Designing a minibinder for a putative metal-binding protein from Rhodospirillales

A lysine on one of the target's strands offers a binder several things at once: a positive tip, a hydrocarbon stem to lean against, and a backbone open to hydrogen bonding. Around it lie nonpolar strand residues, loop prolines and a group of arginines. The target is a putative metal-binding protein from Rhodospirillales, and the sequence shown may be one domain of it.

Target sequence: MSELPSHTLHICVTCRPKGASPDAVRDGRLLFEAVAALHAEWPARDQVALNGVECMSGCDRACTVALSGPGKPSYLFCDKAPTPETAAAALDLAAQYAASDTGVLMRGDRPGPFRSGILAKIPPAAL

The starting binder, with 65 residues: MSEDREWYLENLMAEGFTRKEARKILDEVEEYARKNGITSQMEFSMVLFTHADKVQEAKEAAAAS

Modelled complex:
């Protein structure tokens, strides 16, 4: 029973901290690669696609992570460290999002790295 | 318009605000947006939810002290 993913976890691959060398590996690339490694082994990978994107309007607040899904709010998170803990938490968050009928994610229910750092919430597309 | 306002209120309450707190925050940010010519949904949302996030962080920090 495999279907194309209807939900997407987006990670900005171009994000870097202010003042970082332009030649350094970007923090967004590091986070994306950590998530991709976990996503490949993730039981829910058929429900949530992983997408690397360039520039989500939050690059000054590295790292940025977004969620989208049909009929659900879109989320944009910022200030995420490019660490394995954050990568695992991003997938935990994506699972909560996919399982939620409304897509509303209560602050207290989110994984610790994603309790704060909301940059934006966008209403679902107009009907 | 009123559908958008209710949506924002519900999503502020998801961050832990009471409805009264959410109304106050939304009113303040709507006024700020009007004064500063903010008309895009993305920019409005960024102003609103980054402000709300800072308010909740401050409340949590005060409660932990």
């Amino acid at each position: 029973m495999s279907e194309l993913p209807s939900h997407t976890l987006h990670i900005c691959v171009t994000c870097r901290p202010k003042g970082a060398s332009p030649d350094a590996v970007r923090d967004g690339r590091l986070l994306f690669e950590a998530v991709a490694a976990l996503h490949a082994e993730w039981p829910a990978r058929d429900q949530v696609a992983l997408n690397g994107v360039e520039c989500m309007s939050g690059c000054d607040r590295a790292c940025t992570v977004a969620l989208s899904g049909p009929g659900k709010p879109s989320y944009l998170f910022c200030d995420k460290a490019p660490t394995p803990e954050t990568a695992a938490a991003a997938l935990d968050l994506a699972a909560q999002y996919a399982a939620s009928d409304t897509g509303v994610l209560m602050r207290g229910d989110r994984p610790g790295p994603f309790r704060s750092g909301i940059l934006a919430k966008i209403p679902p597309a107009a009907l | 318009m009123s559908e958008d306002r209710e949506w924002y209120l519900e999503n502020l309450m998801a961050e832990g605000f009471t409805r009264k707190e959410a109304r106050k925050i939304l009113d303040e940010v709507e006024e700020y947006a009007r004064k500063n010519g903010i008309t895009s949904q993305m920019e409005f949302s960024m102003v609103l939810f980054t402000h709300a996030d800072k308010v909740q962080e401050a409340k949590e920090a005060a409660a932990a002290s």

Every structure and binding outcome here is a computational estimate, and none has been measured.

In the starting model, binder helices 1 and 3 meet the target around that lysine, Lys121. Each variant edits the best binder so far, called the incumbent, and its edits are carried forward only if it comes out ahead.

What happens when Ala14 goes to Tyr, Phe49 to Val, Glu57 to Arg and Glu60 to Tyr? The variant comes out far behind in the prediction. No reliable binding arrangement emerges, so only the old contacts can guide us. Binder Phe49 lies against target Ile118, Ala120 and Lys121, a surface that valine is probably too small to cover, and binder Glu60 pairs with target Arg107 and Arg115. Either loss could matter, as could the other edits.

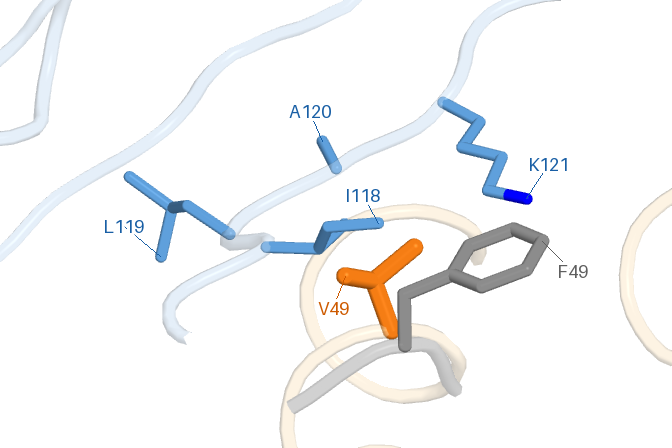
Phe49 to Val, laid onto the earlier pose near target Ile118 through Lys121, with the old side chain gray, the new one orange and target residues blue. Only one of the repeated predictions is pictured each time, with dashes for its possible hydrogen bonds; the description keeps to bonds found in a majority of the models.

How about Trp7 to Glu with Glu57 to Asn? This pair is predicted to be strongly deleterious, and the binder cannot be placed with confidence. In the incumbent, Trp7 on helix 1 spreads its ring across target Pro73 and the stretch from Lys121 to Pro124. A smaller, charged side chain seems a poor match for that largely nonpolar patch.

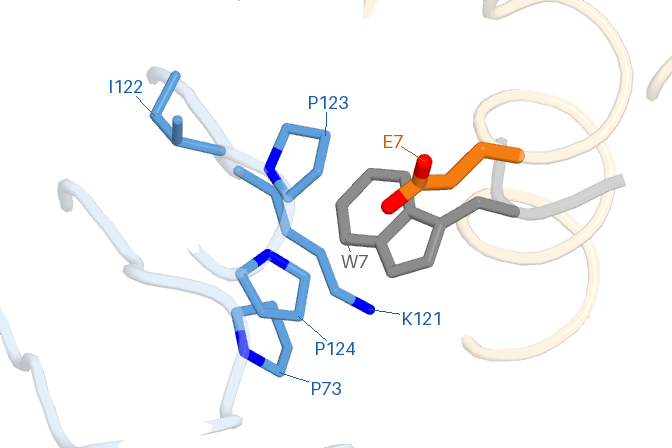
Trp7 to Glu, with target Pro73 and Lys121 through Pro124.

Suppose we change Ala14 to Thr, Glu15 to Lys, Glu57 to His and Glu60 to Pro? The design falls behind in the prediction and binds in a different pose. Binder Ala14 loses its backbone hydrogen bond to target Arg107, and the salt bridges of binder Glu15 to target Arg107, Arg110 and Lys121 give way to a graze of Leu119. The bridges from binder Glu60 go too. Charge reversal is a plausible cause, though proline may also disturb helix 3.

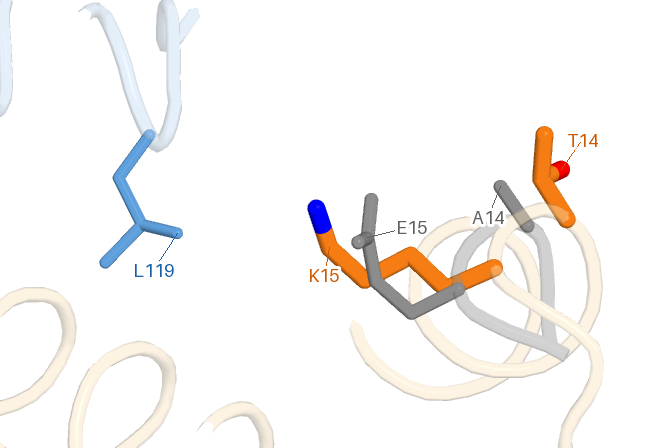
Glu15 to Lys and Ala14 to Thr near target Leu119, with the old binder laid onto the new pose.

What do Asn11 to Gln, Asp53 to Glu, Gln56 to Ala and Glu57 to Ala do together? They are predicted to be neutral. Binder Gln11 adds a hydrogen bond to target Lys121, and new packing appears at target Ala120 and Ile122. Meanwhile, binder positions 15 and 53 stop bridging to target Arg107, and position 57 releases target Ser116. Gains and losses may roughly cancel.

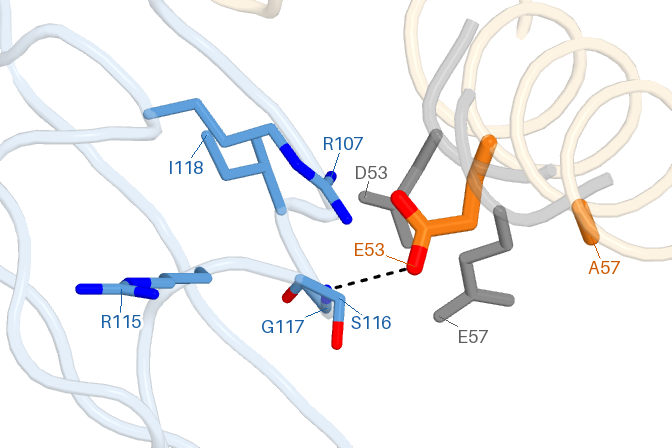
Asp53 to Glu and Glu57 to Ala, with target Arg107 and Arg115 through Ile118.

And Met13 to Leu with Gln41 to Val? The prediction puts this variant level with the incumbent. Either side chain at binder position 13 only brushes target Met106, while the packing of position 41 shifts from target Pro123 to Ile122, apparently an even trade.

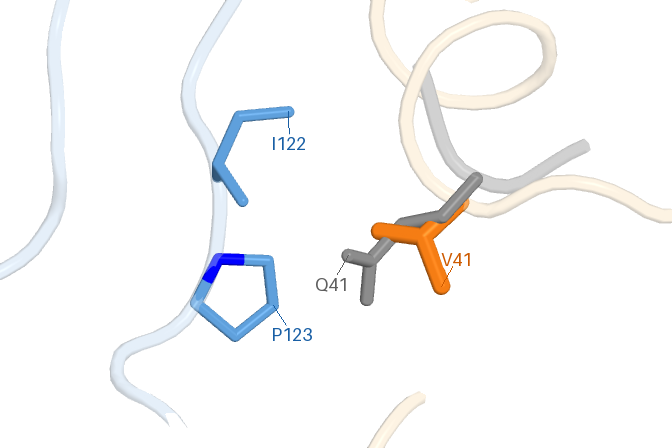
Gln41 to Val beside target Ile122 and Pro123.

Where does Gln41 to Leu with Glu57 to Asn land? It comes out ahead in the prediction and becomes the incumbent. On helix 3, binder Leu41 keeps the contact with target Pro123, now using a nonpolar side chain suited to proline's ring. Binder position 57 exchanges its hydrogen bond to target Ser116 for one to Arg107. Either change could supply the gain.

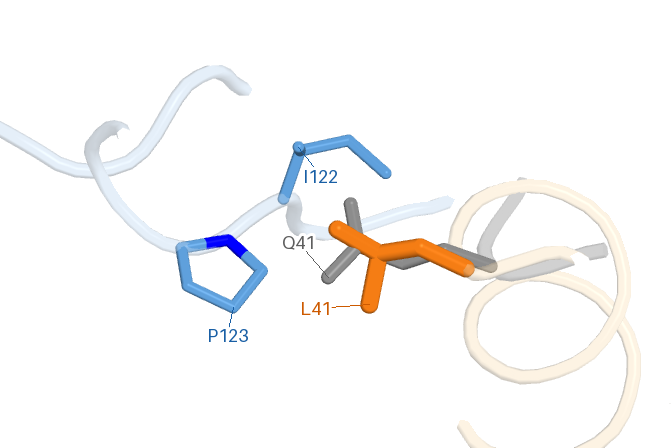
Gln41 to Leu beside target Ile122 and Pro123.

What follows from Lys24 to Arg and Gln56 to Ala? The predicted effect is neutral. Binder position 24, on helix 2, makes no lasting target contact before or after. Shortening binder Gln56 removes most of its packing against target Arg107, and binder Glu15 loses its bridge to that arginine, losses that seem tolerable while other partners remain.

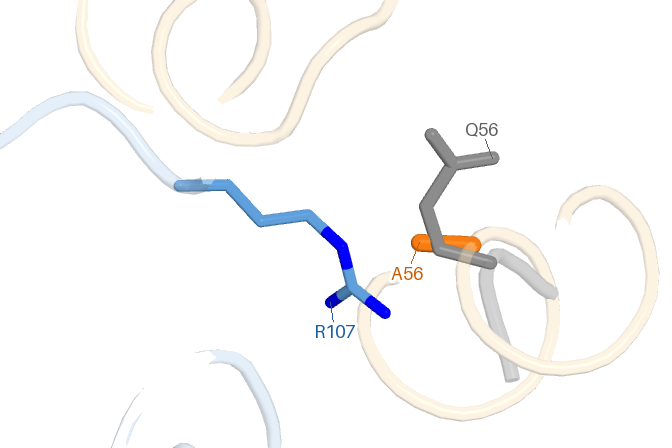
Gln56 to Ala next to target Arg107.

How does the binder fare with Trp7 to Ala and Glu60 to Leu? It drops far behind in the prediction, with no trustworthy pose. Alanine's methyl group can hardly replace a tryptophan ring among the target's prolines, and leucine cannot form a salt bridge with target Arg107. Both variants lacking binder Trp7 do very poorly, which suggests an anchoring role, although each carries a second edit.

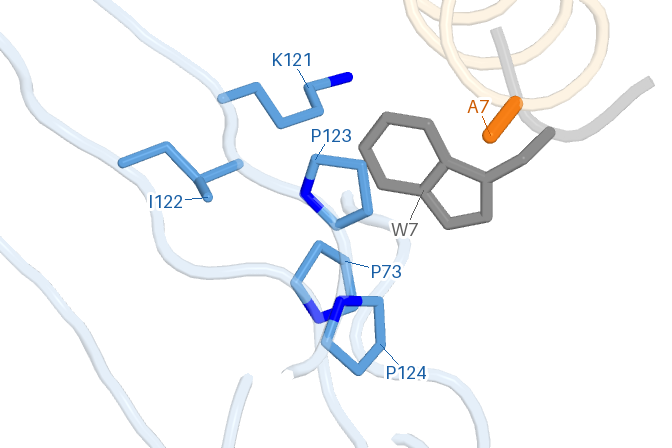
Trp7 to Ala, with target Pro73 and Lys121 through Pro124.

What would you expect of Glu15 to Asp with Asp53 to Trp? The combination is predicted to be highly deleterious. The shorter binder Asp15 still reaches target Arg110 and Lys121 but misses Arg107. Binder Trp53 rests against target Cys78, Asp79 and Gly117, giving up the bridge to Arg107 and the hydrogen bond to the Gly117 backbone. Binder Asn57 also lets go of that arginine. The new packing apparently cannot pay for so much of the polar network.

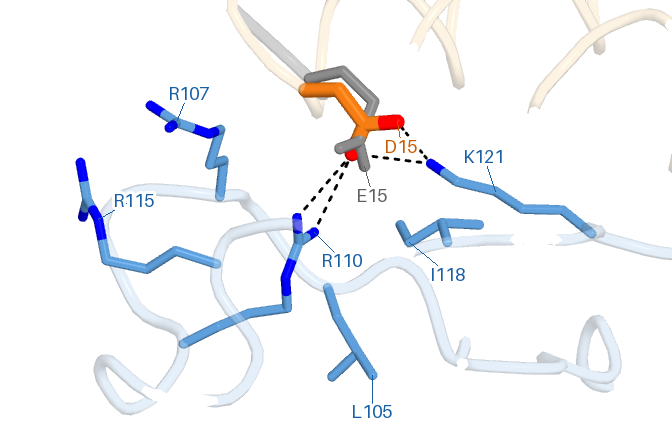
Glu15 to Asp among target residues including Arg107, Arg110 and Lys121.

What of Asn11 to Gln and Met46 to Val? These come out even in the prediction. Binder Gln11 preserves the backbone hydrogen bond and packing with target Lys121, and binder Val46 still meets target Leu119. Binder Ala14 slips off target Met106 at no evident cost.

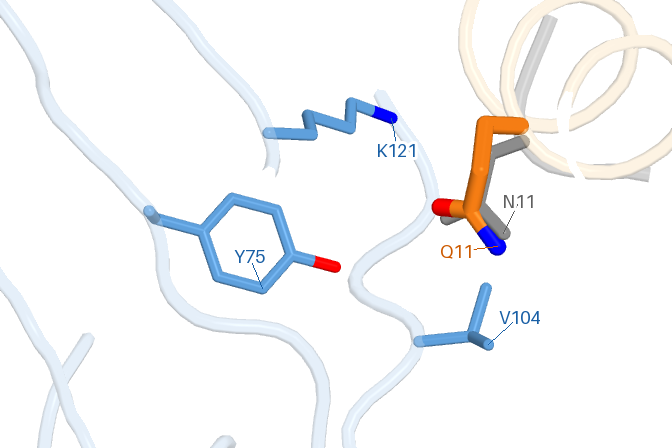
Asn11 to Gln, with target Tyr75, Val104 and Lys121.

Suppose Phe49 goes to Leu and Gln56 to Arg? The variant finishes far behind in the prediction, and its placement is uncertain. Leucine is nonpolar but lacks the broad, flat face that binder Phe49 lays against the target strand. An arginine at binder position 56 could also repel target Arg107, and this variant cannot separate the two explanations.

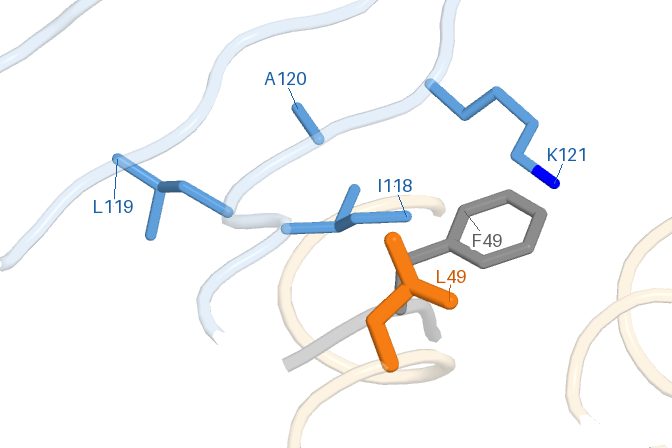
Phe49 to Leu, with target Ile118 through Lys121.

What comes of Leu41 to Phe with Glu60 to Gly? They are predicted to be deleterious. Despite its size, binder Phe41 fails to keep the contact with target Pro123. Glycine removes the bridge from binder position 60 to target Arg107, and those from binder Glu15 and Asp53 disappear with it. Both ends of the interface seem to loosen.

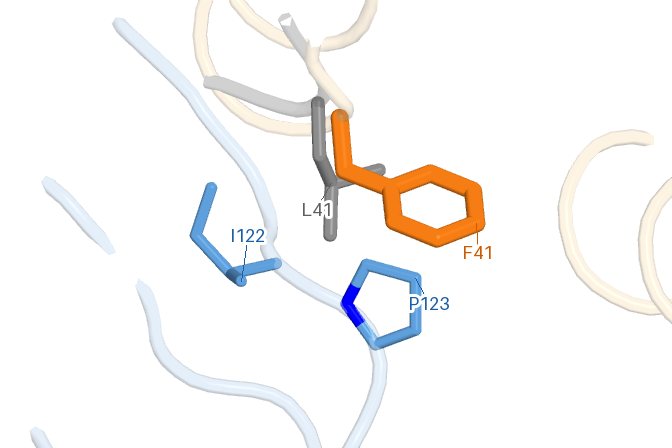
Leu41 to Phe beside target Ile122 and Pro123.

And if we change Asn57 to Leu and Glu60 to Leu? This variant comes out behind in the prediction. The binder's leucine side chains can supply neither the old hydrogen bond nor the old salt bridge to target Arg107, and binder Glu15 and Asp53 again lose their bridges to it. The repeated pattern suggests that Glu60 helps hold the arginine where the other acids can reach it.

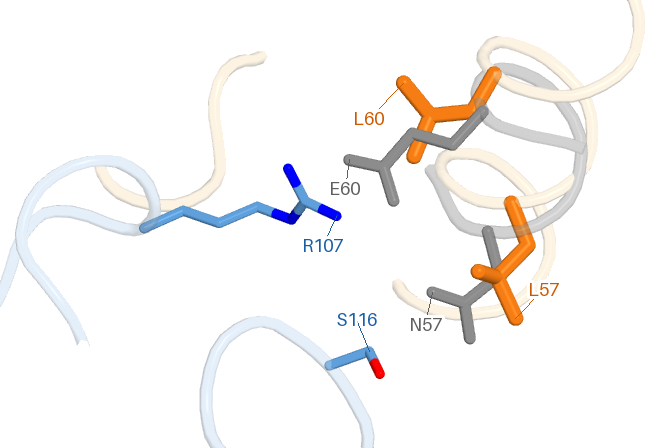
Asn57 to Leu and Glu60 to Leu, with target Arg107 and Ser116.

How do Asp4 to Tyr and Tyr8 to Phe perform? They are predicted to be beneficial, and both pass into the new incumbent. Early in helix 1, binder Asp4 has no stable target contact, whereas Tyr4 settles against target Pro123. Binder Phe8 only skims target Lys121, and Ala14 leaves target Met106. Aromatic rings pack well on proline, so Tyr4 is an appealing explanation, but it is not tested alone.

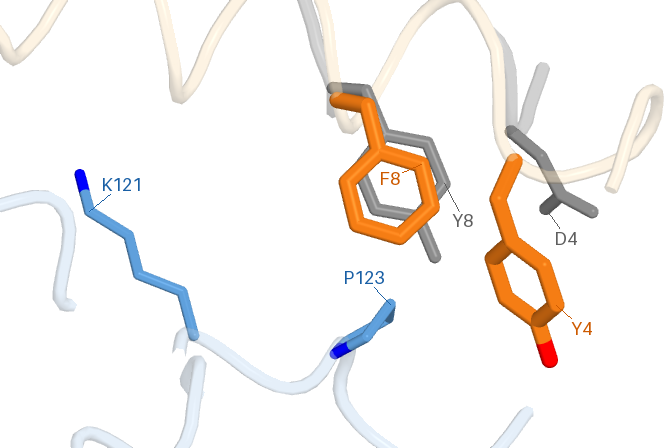
Asp4 to Tyr and Tyr8 to Phe, with target Lys121 and Pro123.

What about Met1 to Gln, Glu3 to Lys, Phe17 to Leu and His51 to Tyr? The set comes out ahead in the prediction, and all four edits are carried forward. Binder Lys3 grazes target Leu127, while the other edited residues make no persistent contact with the target. Elsewhere, binder Asp53 gains packing against target Ile118. These small contact changes do not clearly explain the gain.

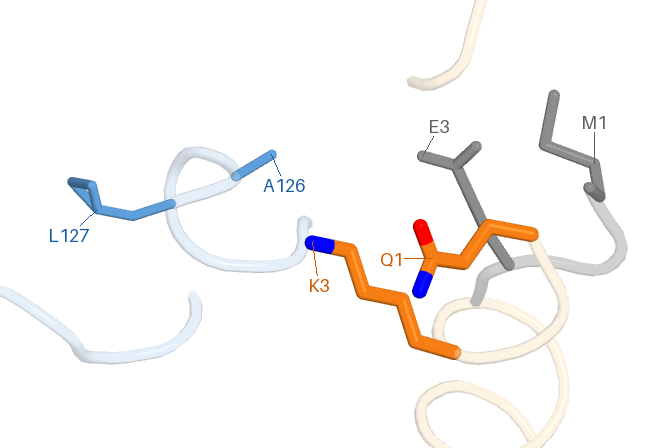
Glu3 to Lys and Met1 to Gln, with target Ala126 and Leu127.

Where do Ser45 to Tyr and Gln56 to Asn take the design? It ends up far behind in the prediction. The small binder Ser45 hydrogen-bonds to the backbone of target Lys121, and tyrosine trades that bond for packing on target Ile122 and Pro123. Binder Leu41 loses that proline, and binder Asp53 loses packing on target Ser116 and Ile118. Since binder Asn56 still meets target Arg107, crowding by the tyrosine seems the likelier cause.

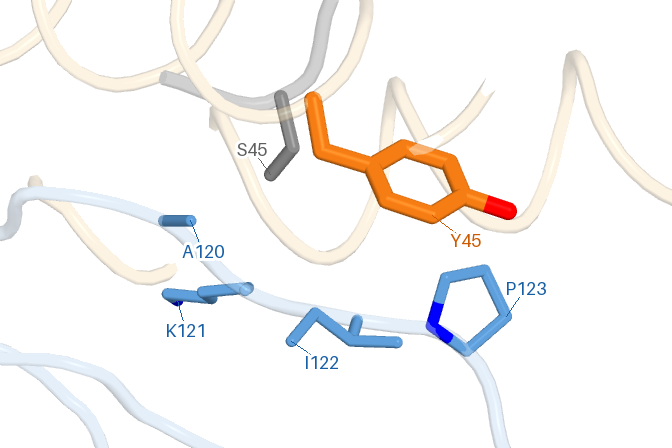
Ser45 to Tyr, with target Ala120 through Pro123.

What is the effect of Asn11 to Glu, Leu41 to Ile, Thr50 to Asp and Asn57 to Asp? It is predicted to be deleterious. Yet binder Glu11, Asp50 and Asp57 form salt bridges with target Lys121, Arg61 and Arg107 respectively, and binder Ile41 stays on target Pro123. The contacts do not account for the result. Perhaps stripping water from the added charges costs more than pairing them returns.

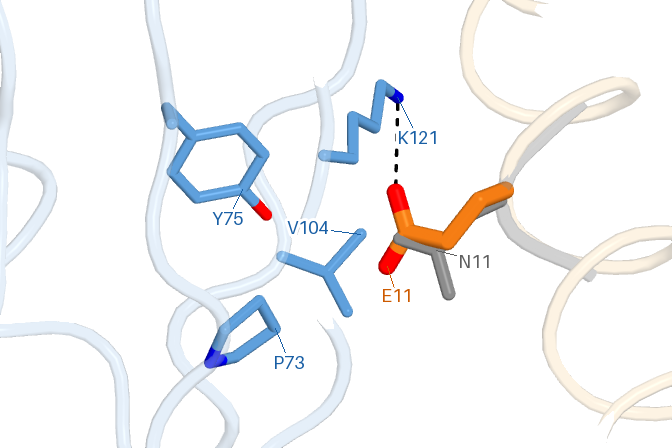
Asn11 to Glu, with target Pro73, Tyr75, Val104 and Lys121.

How would you judge Asn11 to His, Leu41 to Ala, Asp53 to Glu and Gln56 to Leu? The prediction places them behind the incumbent. Binder His11 keeps its hold on target Lys121, but Ala41 no longer reaches target Pro123. Binder Glu53 retains only the hydrogen bond to target Gly117, and binder positions 53, 56 and 57 all largely release target Arg107. Asp53 to Glu also appears in a neutral variant, so the losses may be cumulative.

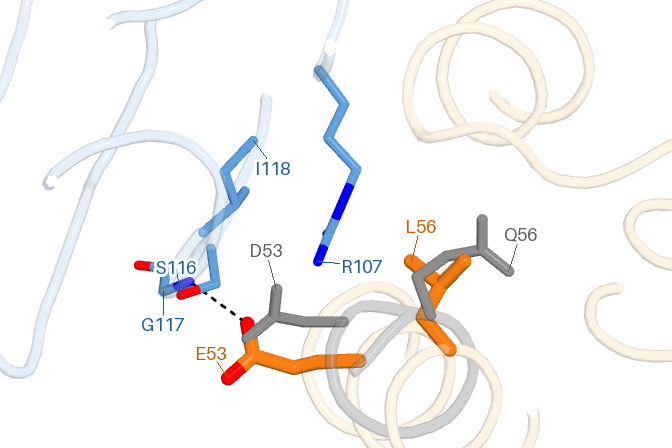
Asp53 to Glu and Gln56 to Leu, with target Arg107 and Ser116 through Ile118.

What happens with Tyr4 to Met, Thr50 to Ile, Asp53 to Gln and Asn57 to Trp? These edits are predicted to be deleterious. Binder Met4 and Trp7 gain packing on target Leu127, and binder Ile50 on target Leu119. However, target Arg107 loses its interactions with binder positions 15, 53, 56 and 57. The added nonpolar contact seems insufficient to make up for leaving that charge so poorly partnered.

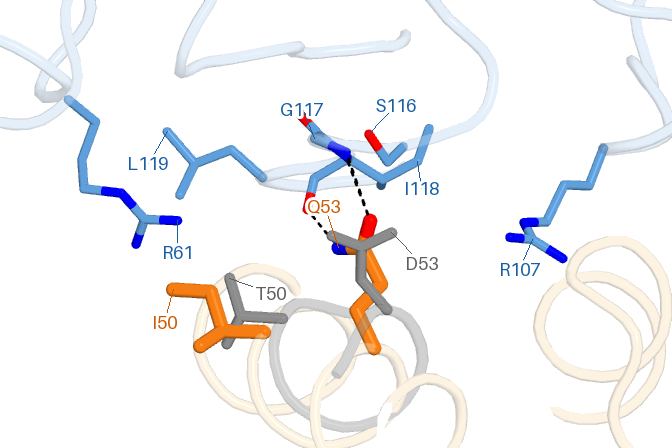
Asp53 to Gln and Thr50 to Ile, with target Arg61, Arg107 and Ser116 through Leu119.

The best design overall therefore carries Met1 to Gln, Glu3 to Lys, Asp4 to Tyr, Tyr8 to Phe, Phe17 to Leu, Gln41 to Leu, His51 to Tyr and Glu57 to Asn. It comes out far ahead of the start in the prediction, with a confidently modelled interface.

Final sequence: QSKYREWFLENLMAEGLTRKEARKILDEVEEYARKNGITSLMEFSMVLFTYADKVQNAKEAAAAS

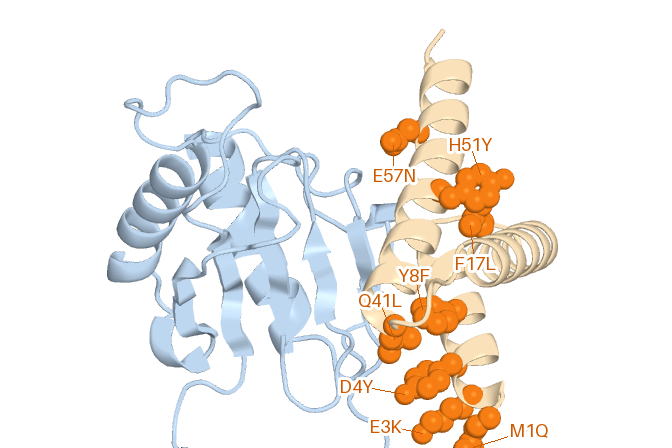
The final complex, with the target pale blue, the binder pale orange and side chains that differ from the start as orange spheres.

So what does this target want from a binder? Because the edits come in groups, the answer for each position is an inference. The predictions favor large aromatic rings at the core, with binder Trp7 among the target's prolines and binder Phe49 over target Ile118, Ala120 and Lys121. They favor a small hydrogen-bonding residue, binder Ser45, against the target backbone, and nonpolar surface around target Pro123, as binder Tyr4 and Leu41 provide.

On the charged side of the site, the predictions favor binder Glu15, long enough to reach target Arg107, Arg110 and Lys121, with binder Asp53, Asn57 and Glu60 gathered around that first arginine. Binder positions 11, 13, 24 and 46 appear to accept conservative edits. The predictions argue against shrinking the aromatic anchors, putting bulk at binder position 45, stripping target Arg107 of most of its partners, and adding acids simply because more salt bridges can form.